The target is a thioredoxin domain-containing protein from Aquificaceae.

Target sequence: MWEGFEELTDKDIYDRAISGDKPAVVIFIKPEDPENERWFSLFSRLQRLYGDKVNFFYMDTSKTTSYQDLGIFVFPTVLYFRDTMELDRHDYFPSEEEVERSIRRLLRL

Starting nanobody, numbered sequentially along the chain: QVQLVESGGGVVQPGRSLRLSCAASGSTSSIGSMGWYRQAPGKQRELVASIYIPRGITNYADSVKGRFTISRDNSKNTMYLQMNSLKPEDTAVYYCYARVVTVLPDGLRRFGFYWGQGTQVTVSS

This is the structural model for those sequences.
Amino acid sequence: MWEGFEELTDKDIYDRAISGDKPAVVIFIKPEDPENERWFSLFSRLQRLYGDKVNFFYMDTSKTTSYQDLGIFVFPTVLYFRDTMELDRHDYFPSEEEVERSIRRLLRL
Amino acid sequence: QVQLVESGGGVVQPGRSLRLSCAASGSTSSIGSMGWYRQAPGKQRELVASIYIPRGITNYADSVKGRFTISRDNSKNTMYLQMNSLKPEDTAVYYCYARVVTVLPDGLRRFGFYWGQGTQVTVSS
């Protein structure tokens, strides 16, 4: 389902997303959640617009545990990272305008 | 601001134990999570253990479950990692970290990571 997005594991979330070379959008999911389809649809549109400047990831929380130290207990949840800082999050289904605003903050626009 | 100081690293034989300490100072009430990462030469930094403080939830890497125990002494702002049954593959620099909240003027909250200098753990015969 998450075509075009890279999967993160407990081993690589810090180096690839939190302190990565580019700002990162990370979506934390449970597999088989019916919400995943509309979250993927929304973020795929933003990935097509911003994917050359922002990395898009997902993490399957049935296979990982490190998301818990980020305070994530509602799924899906998206976090926005730049330079080891979490600049924003949505623990509800955001509007496209809200997502784009958060991405523009990552890009300092 | 938060300052983190690790101690307790060293050289030990396989099967032995070490206890790492991480003393936190500064704006310690802003700490939301604390934990340990480790990095072996030529490898990615990996999570070893953590505490999410608001709920007291601990996490462990699979490779250390049952051998390592993370704990915290709130009265001393100190976190510990008890490392039992050490193996050569546990050899790494161990970094204490804290995830700290910053409250901005508009009321938004941002979280950032602060790191200690690291302490070397070497397990060899």
């Amino acid at each position: 389902m998450w075509e075009g997005f890279e999967e993160l594991t407990d081993k690589d979330i810090y180096d690839r997303a939190i302190s990565g070379d580019k700002p990162a959008v990370v979506i934390f999911i449970k597999p088989e959640d019916p919400e995943n389809e509309r979250w993927f649809s929304l973020f795929s549109r933003l990935q097509r617009l911003y994917g050359d400047k922002v990395n898009f990831f997902y993490m399957d929380t049935s296979k990982t545990t490190s998301y818990q130290d980020l305070g994530i207990f509602v799924f899906p949840t998206v976090l926005y990272f730049r330079d080891t800082m979490e600049l924003d999050r949505h623990d509800y289904f955001p509007s496209e305008e809200e997502v784009e605003r958060s991405i523009r903050r990552l890009l300092r626009l | 601001q938060v300052q983190l100081v690790e101690s307790g690293g060293g050289v030990v034989q396989p099967g032995r134990s070490l206890r790492l300490s991480c003393a936190a100072s500064g704006s310690t009430s802003s700490i939301g999570s604390m934990g340990w990462y480790r990095q072996a030469p030529g490898k990615q930094r990996e999570l070893v253990a953590s505490i999410y403080i608001p709920r007291g939830i601990t996490n462990y890497a699979d490779s250390v479950k049952g051998r390592f125990t993370i704990s915290r002494d709130n009265s001393k702002n100190t976190m510990y990692l008890q490392m039992n049954s050490l193996k050569p593959e546990d050899t790494a620099v161990y970094y204490c970290y804290a995830r700290v909240v910053t409250v901005l003027p508009d009321g938004l909250r941002r979280f950032g990571f602060y790191w200690g200098q690291g302490t070397q753990v070497t397990v060899s015969s």

Every structure and every verdict on binding here comes from computation, with no experiment behind it.

The first variant, Y52Q in the nanobody's CDR2, scores below the starting design. The tyrosine rests against the target's D69, G71 and F73, a surface that a flat ring can cover. With the smaller, flexible glutamine, the model finds no reliable binding arrangement.

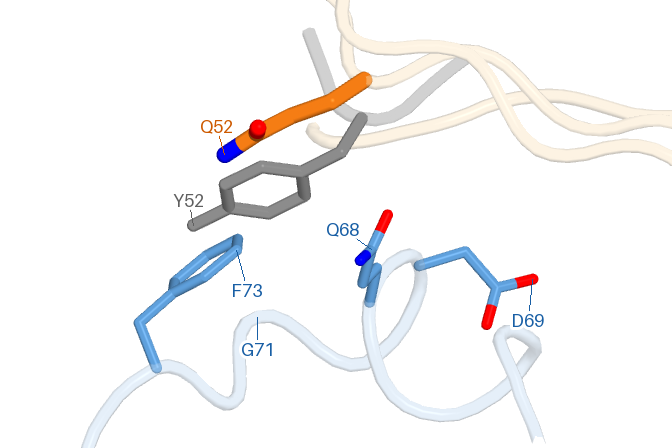
Y52Q beside target Q68, D69, G71 and F73, with the old side chain gray, the new one orange and the target's residues blue. The close-ups each come from a single predicted structure, whose polar contacts are dashed; the text follows the consensus of the predictions, so the two can differ.

Y52R, at the same position, is predicted to be harmful. Arginine could in principle pair with target D69, but the complex becomes uncertain again. A positive charge seems a poor replacement for the ring.

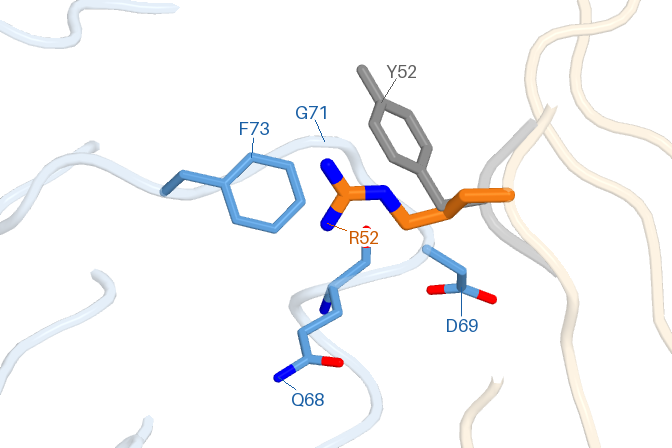
Y52R with target Q68, D69, G71 and F73.

With S50R, also in CDR2, predicted affinity is lower. The serine only grazes target D69, and the arginine variant has no dependable pose, perhaps because there is little room for a long side chain.

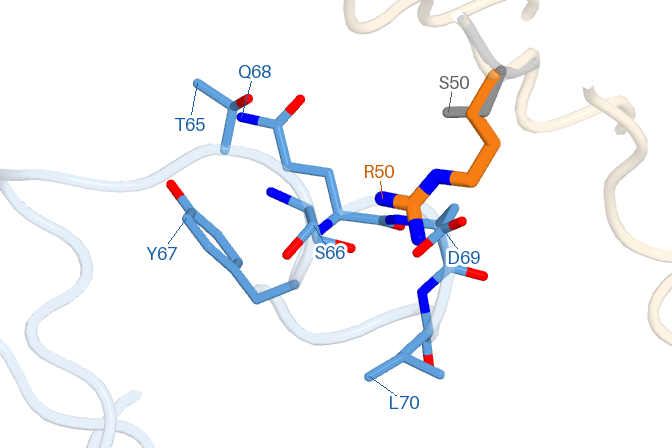
S50R and the target stretch from T65 to L70.

F111W, in CDR3, is superior by the score and becomes the incumbent, the design to beat. Phenylalanine lay against target E86. In a shifted pose, tryptophan reaches the target's I18, D69, L70 and F81, hydrogen bonds to E86, and makes a backbone-to-backbone hydrogen bond with T84. A larger ring bearing an NH donor plausibly suits this mix of greasy and acidic neighbors.

Elsewhere, binder S33 gains a hydrogen bond to target D69, binder R99 leaves target L70 to form a salt bridge with D69, and binder F113 loses touch with target I18.

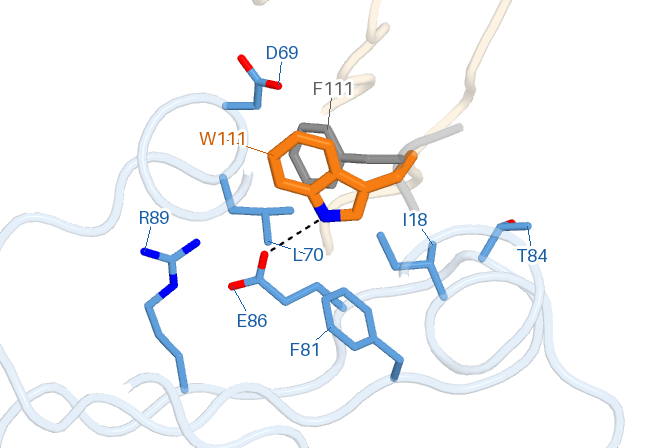
F111W among target I18, D69, L70, F81, T84 and E86.

Next door, G112E scores below the incumbent. Glycine brushed target Y14, whereas glutamate lies against M85 and the pose moves. New contacts appear, including binder R45 against target Y14, but binder R99 loses its salt bridge and binder Y52 parts from target Q68. The rearrangement may cost more than it returns.

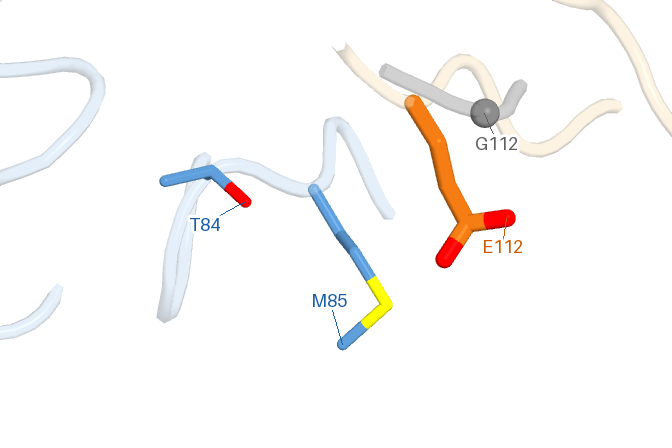
G112E near target T84 and M85.

F113N, in CDR3, is predicted to be helpful and is carried forward. Both side chains lean on target Y14, so that contact apparently needs no aromatic partner. The one addition is a hydrogen bond from binder N59 to target Q68, in another part of the interface, which leaves the gain only partly explained.

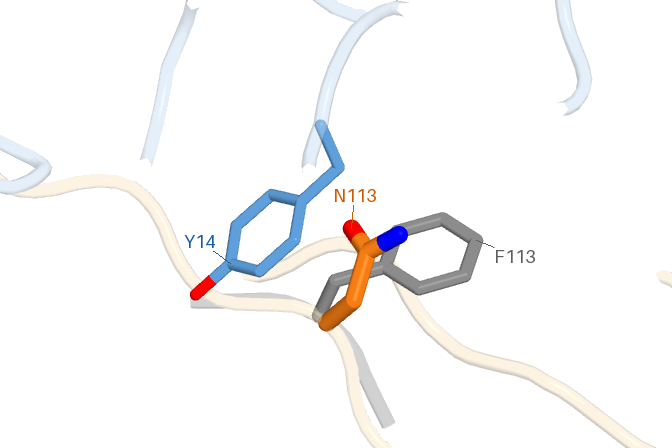
F113N next to target Y14.

S50Y+W111D is inferior by a wide margin, and the nanobody docks differently. Tyrosine 50 only skims the target's G71 and R89, where serine skimmed T65. Aspartate 111 keeps none of the tryptophan's packing or hydrogen bonds. An acid is an unlikely fit between target D69 and E86, though the two substitutions cannot be judged separately.

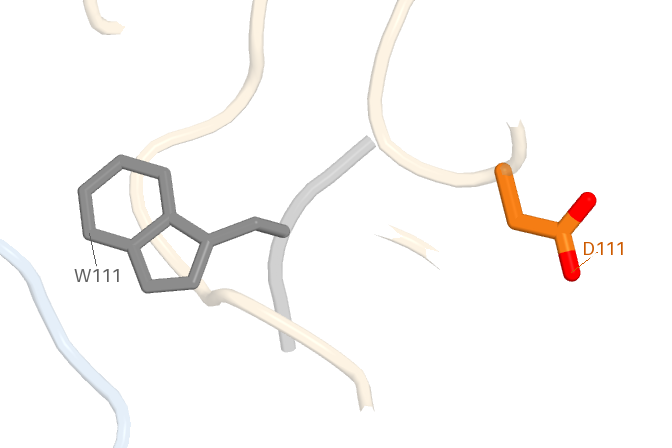
W111D, with no target residue near enough to be drawn.

For G32D, in CDR1, predicted affinity is much lower. The glycine has no lasting contact with the target, and the variant yields no trustworthy complex, so the contacts offer no explanation.

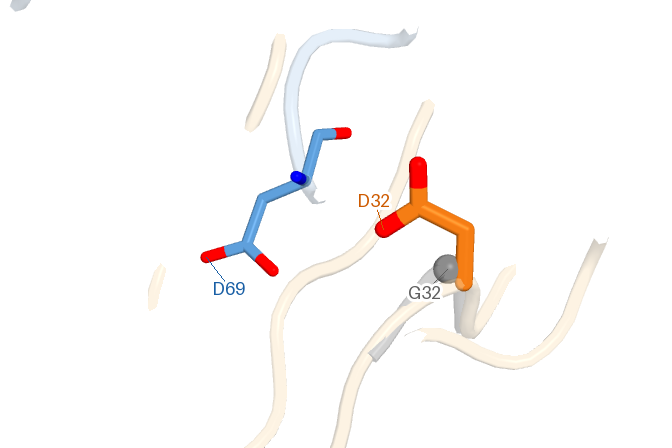
G32D and target D69.

I57Q+R99Y scores far below the incumbent. In CDR2, I57 lightly touched the target's Q68 and F73, while R99 in CDR3 packed and paired with D69. The variant cannot be placed with confidence, and either substitution could be responsible.

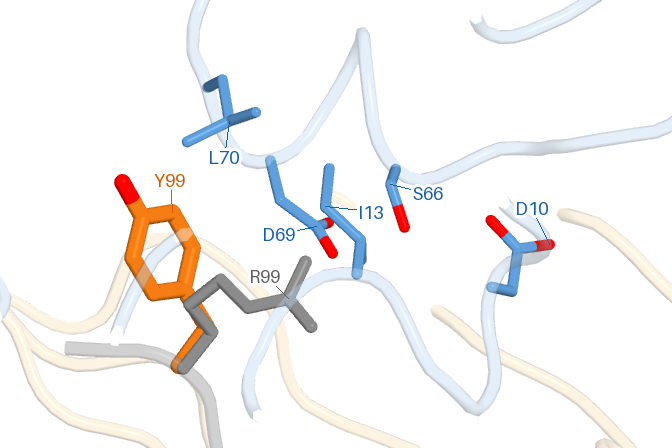
R99Y with target D10, I13, S66, D69 and L70.

G112I is predicted to be very harmful. It swaps a glycine that just reaches target Y14 for a branched side chain, and no convincing pose results. The loop may struggle to accommodate that bulk in its present surroundings.

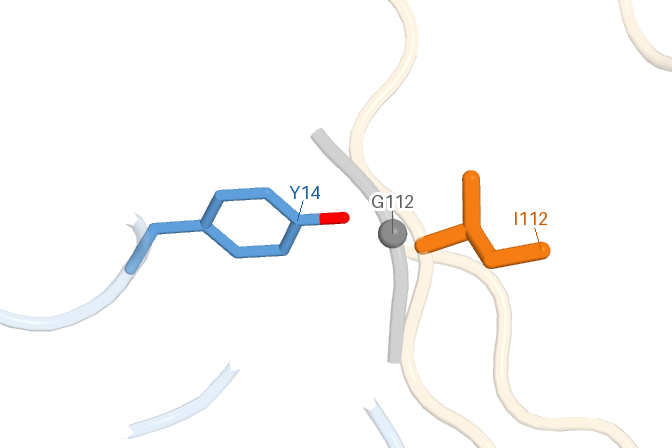
G112I beside target Y14.

S33N+W111F is far inferior by the score, with no reliable pose. It replaces the CDR1 serine that hydrogen bonds to target D69 and removes the tryptophan that links D69, L70, T84 and E86. Phenylalanine has already scored below tryptophan here, so the reversal probably contributes, but the asparagine's share is unknown.

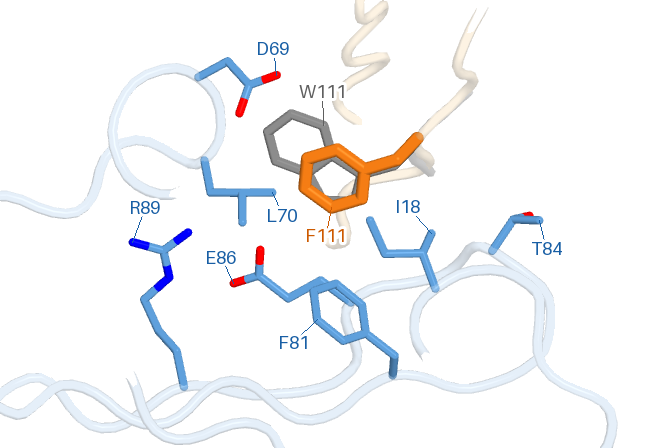
W111F among target I18, D69, L70, F81, T84 and E86.

With R109D, in CDR3, predicted affinity is far lower. The arginine holds target E86 through packing, a salt bridge and a backbone hydrogen bond, although it also sits near the positive R89. Aspartate would face E86 with a like charge, and the modelled complex becomes unreliable. Pairing with E86 seems to matter more than relieving repulsion from R89.

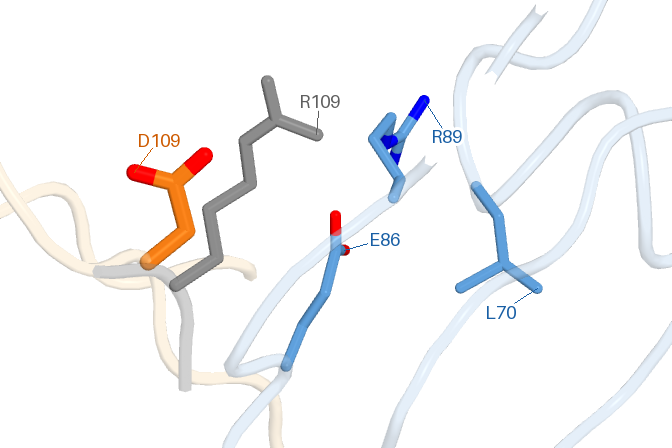
R109D with target L70, E86 and R89.

R55S, in CDR2, scores well below the incumbent. Arginine lies against target F73, while serine makes no steady contact. A long side chain ending in a flat, positive group suits an aromatic ring, and serine is probably too short to reach it.

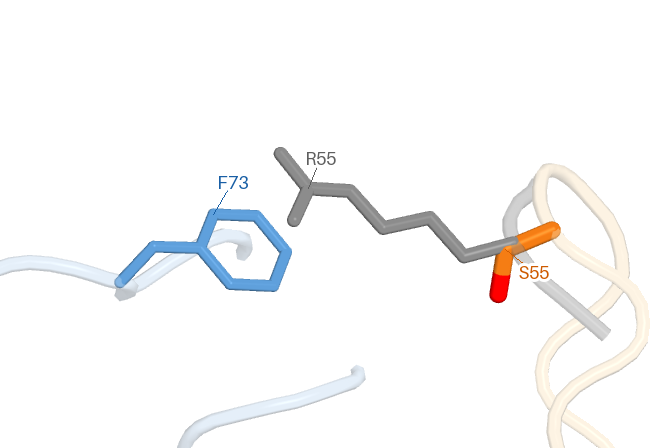
R55S and target F73.

R99D is predicted to be strongly harmful. The arginine formed a salt bridge with target D69, and the aspartate variant has no credible pose. Setting one carboxylate against another is a likely cause.

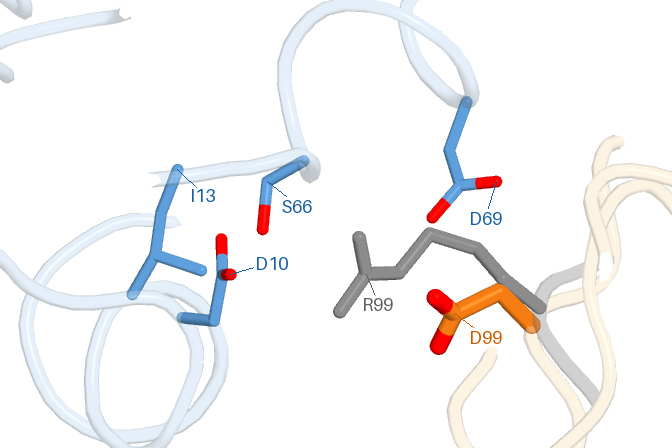
R99D near target D10, I13, S66 and D69.

Y52W is inferior by the score. Tryptophan keeps the tyrosine's contacts with target Q68, D69 and F73 and adds a hydrogen bond to the Q68 backbone. Binder S33 also packs against D69, but binder N59 loses its hydrogen bond to Q68. A ring appears to preserve the pose where glutamine and arginine did not, though this larger one may disturb its neighbors.

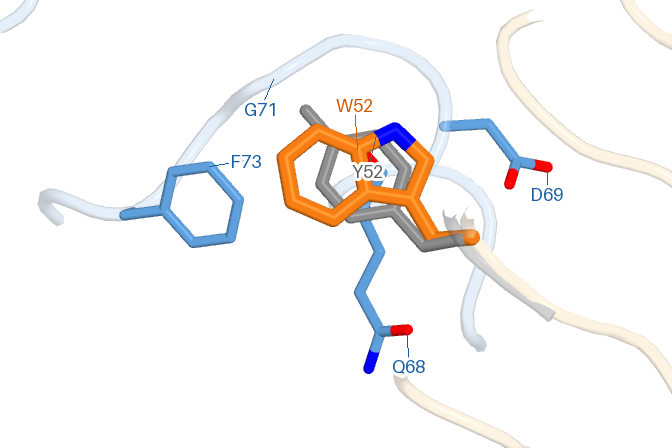
Y52W with target Q68, D69, G71 and F73.

For S33R+Y97W, predicted affinity is lower. Arginine 33 trades the serine's hydrogen bond to target D69 for a salt bridge and packing there, plus a hydrogen bond to Q68. In CDR3, tryptophan 97 loses the tyrosine's faint contact with D69. Meanwhile, binder Y52 and R55 both come away from target F73, a loss that may outweigh the new charge pair.

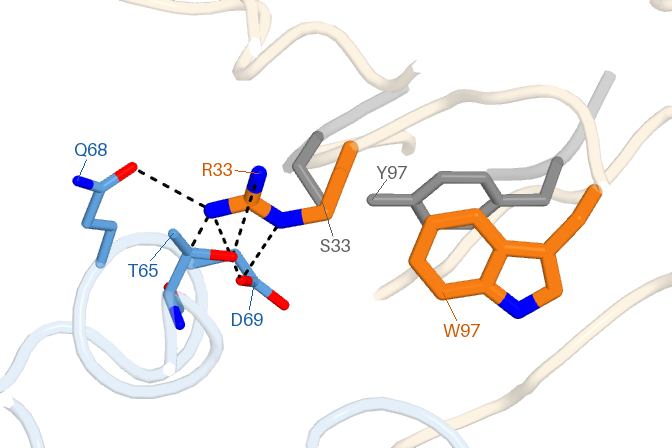
S33R+Y97W with target T65, Q68 and D69.

G32D+R99L scores far above the incumbent and takes its place. Leucine gives up the salt bridge to target D69 but packs against both D69 and Y14, while aspartate 32 just grazes D69, which glycine did not. Binder S33 gains packing on D69, and the backbone of binder N113 gains a hydrogen bond to target Y14.

The salt bridge at position 99 is evidently dispensable, and a compact nonpolar side chain may fit better. Since G32D alone was very harmful in the model, it is tempting to credit the leucine. But R99L is never tested alone, and the two may depend on each other.

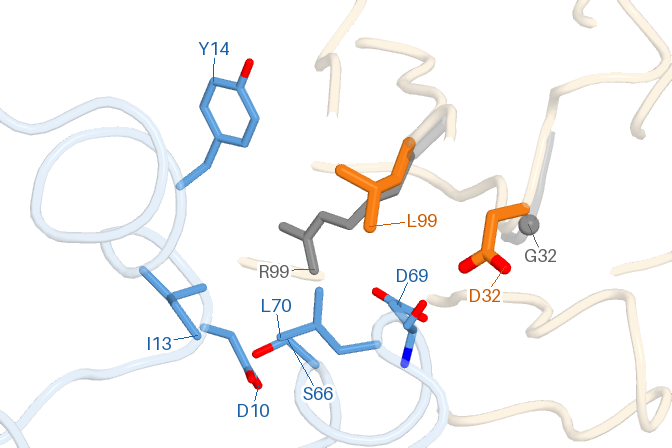
G32D+R99L with target D10, I13, Y14, S66, D69 and L70.

G112I, made on this new incumbent, is predicted to be helpful and is kept. Where glycine brushed target Y14, isoleucine now packs against T84, although binder W111 loses contact with target I18. The same substitution scored far lower earlier, and only positions 32 and 99 have changed since. They may seat the loop so that the branched side chain finds a partner.

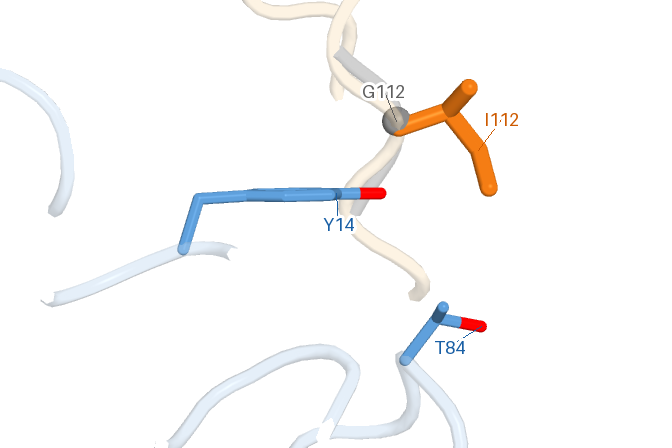
G112I with target Y14 and T84.

That last variant is the best overall. It carries G32D+R99L+F111W+G112I+F113N, scores far above the starting design and has a confidently predicted interface.

Final sequence: QVQLVESGGGVVQPGRSLRLSCAASGSTSSIDSMGWYRQAPGKQRELVASIYIPRGITNYADSVKGRFTISRDNSKNTMYLQMNSLKPEDTAVYYCYALVVTVLPDGLRRWINYWGQGTQVTVSS

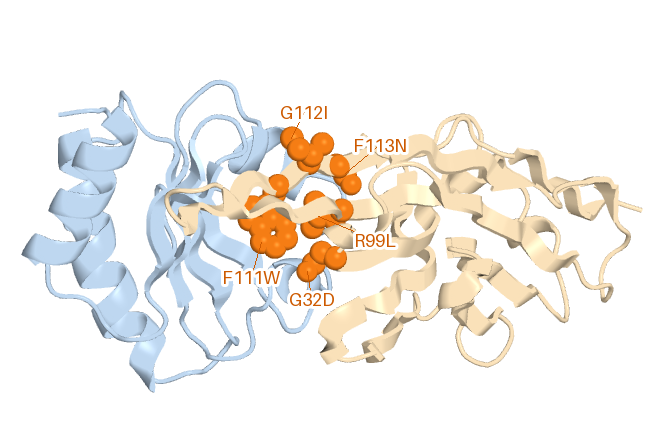
The final complex, with the target pale blue, the binder pale orange and side chains that differ from the start as orange spheres.

The predictions favor a binder that covers target D69 and L70 while holding the T84 to E86 stretch on one side and F73 on the other. In CDR3, that means tryptophan at 111 for packing and hydrogen bonding, and arginine at 109 to pair with target E86. Leucine at 99, tested only with aspartate at 32, and asparagine at 113 meet target Y14. Isoleucine at 112 is favored only once positions 32 and 99 have changed.

Around target Q68, D69 and F73, the model prefers tyrosine at binder position 52, a long side chain such as arginine at 55, and the original serines at 33 and 50. Framework residues Y37, Q44, R45 and L47 also meet the target's D10, K11 and D15 between them, though no variant tests their value.

The predictions argue against acids at binder positions 99, 109 and 112, and probably 111, and against changes that give up target F73. They also caution against chasing salt bridges to D69: a variant that adds one scores lower, while the best design has shed the one it had.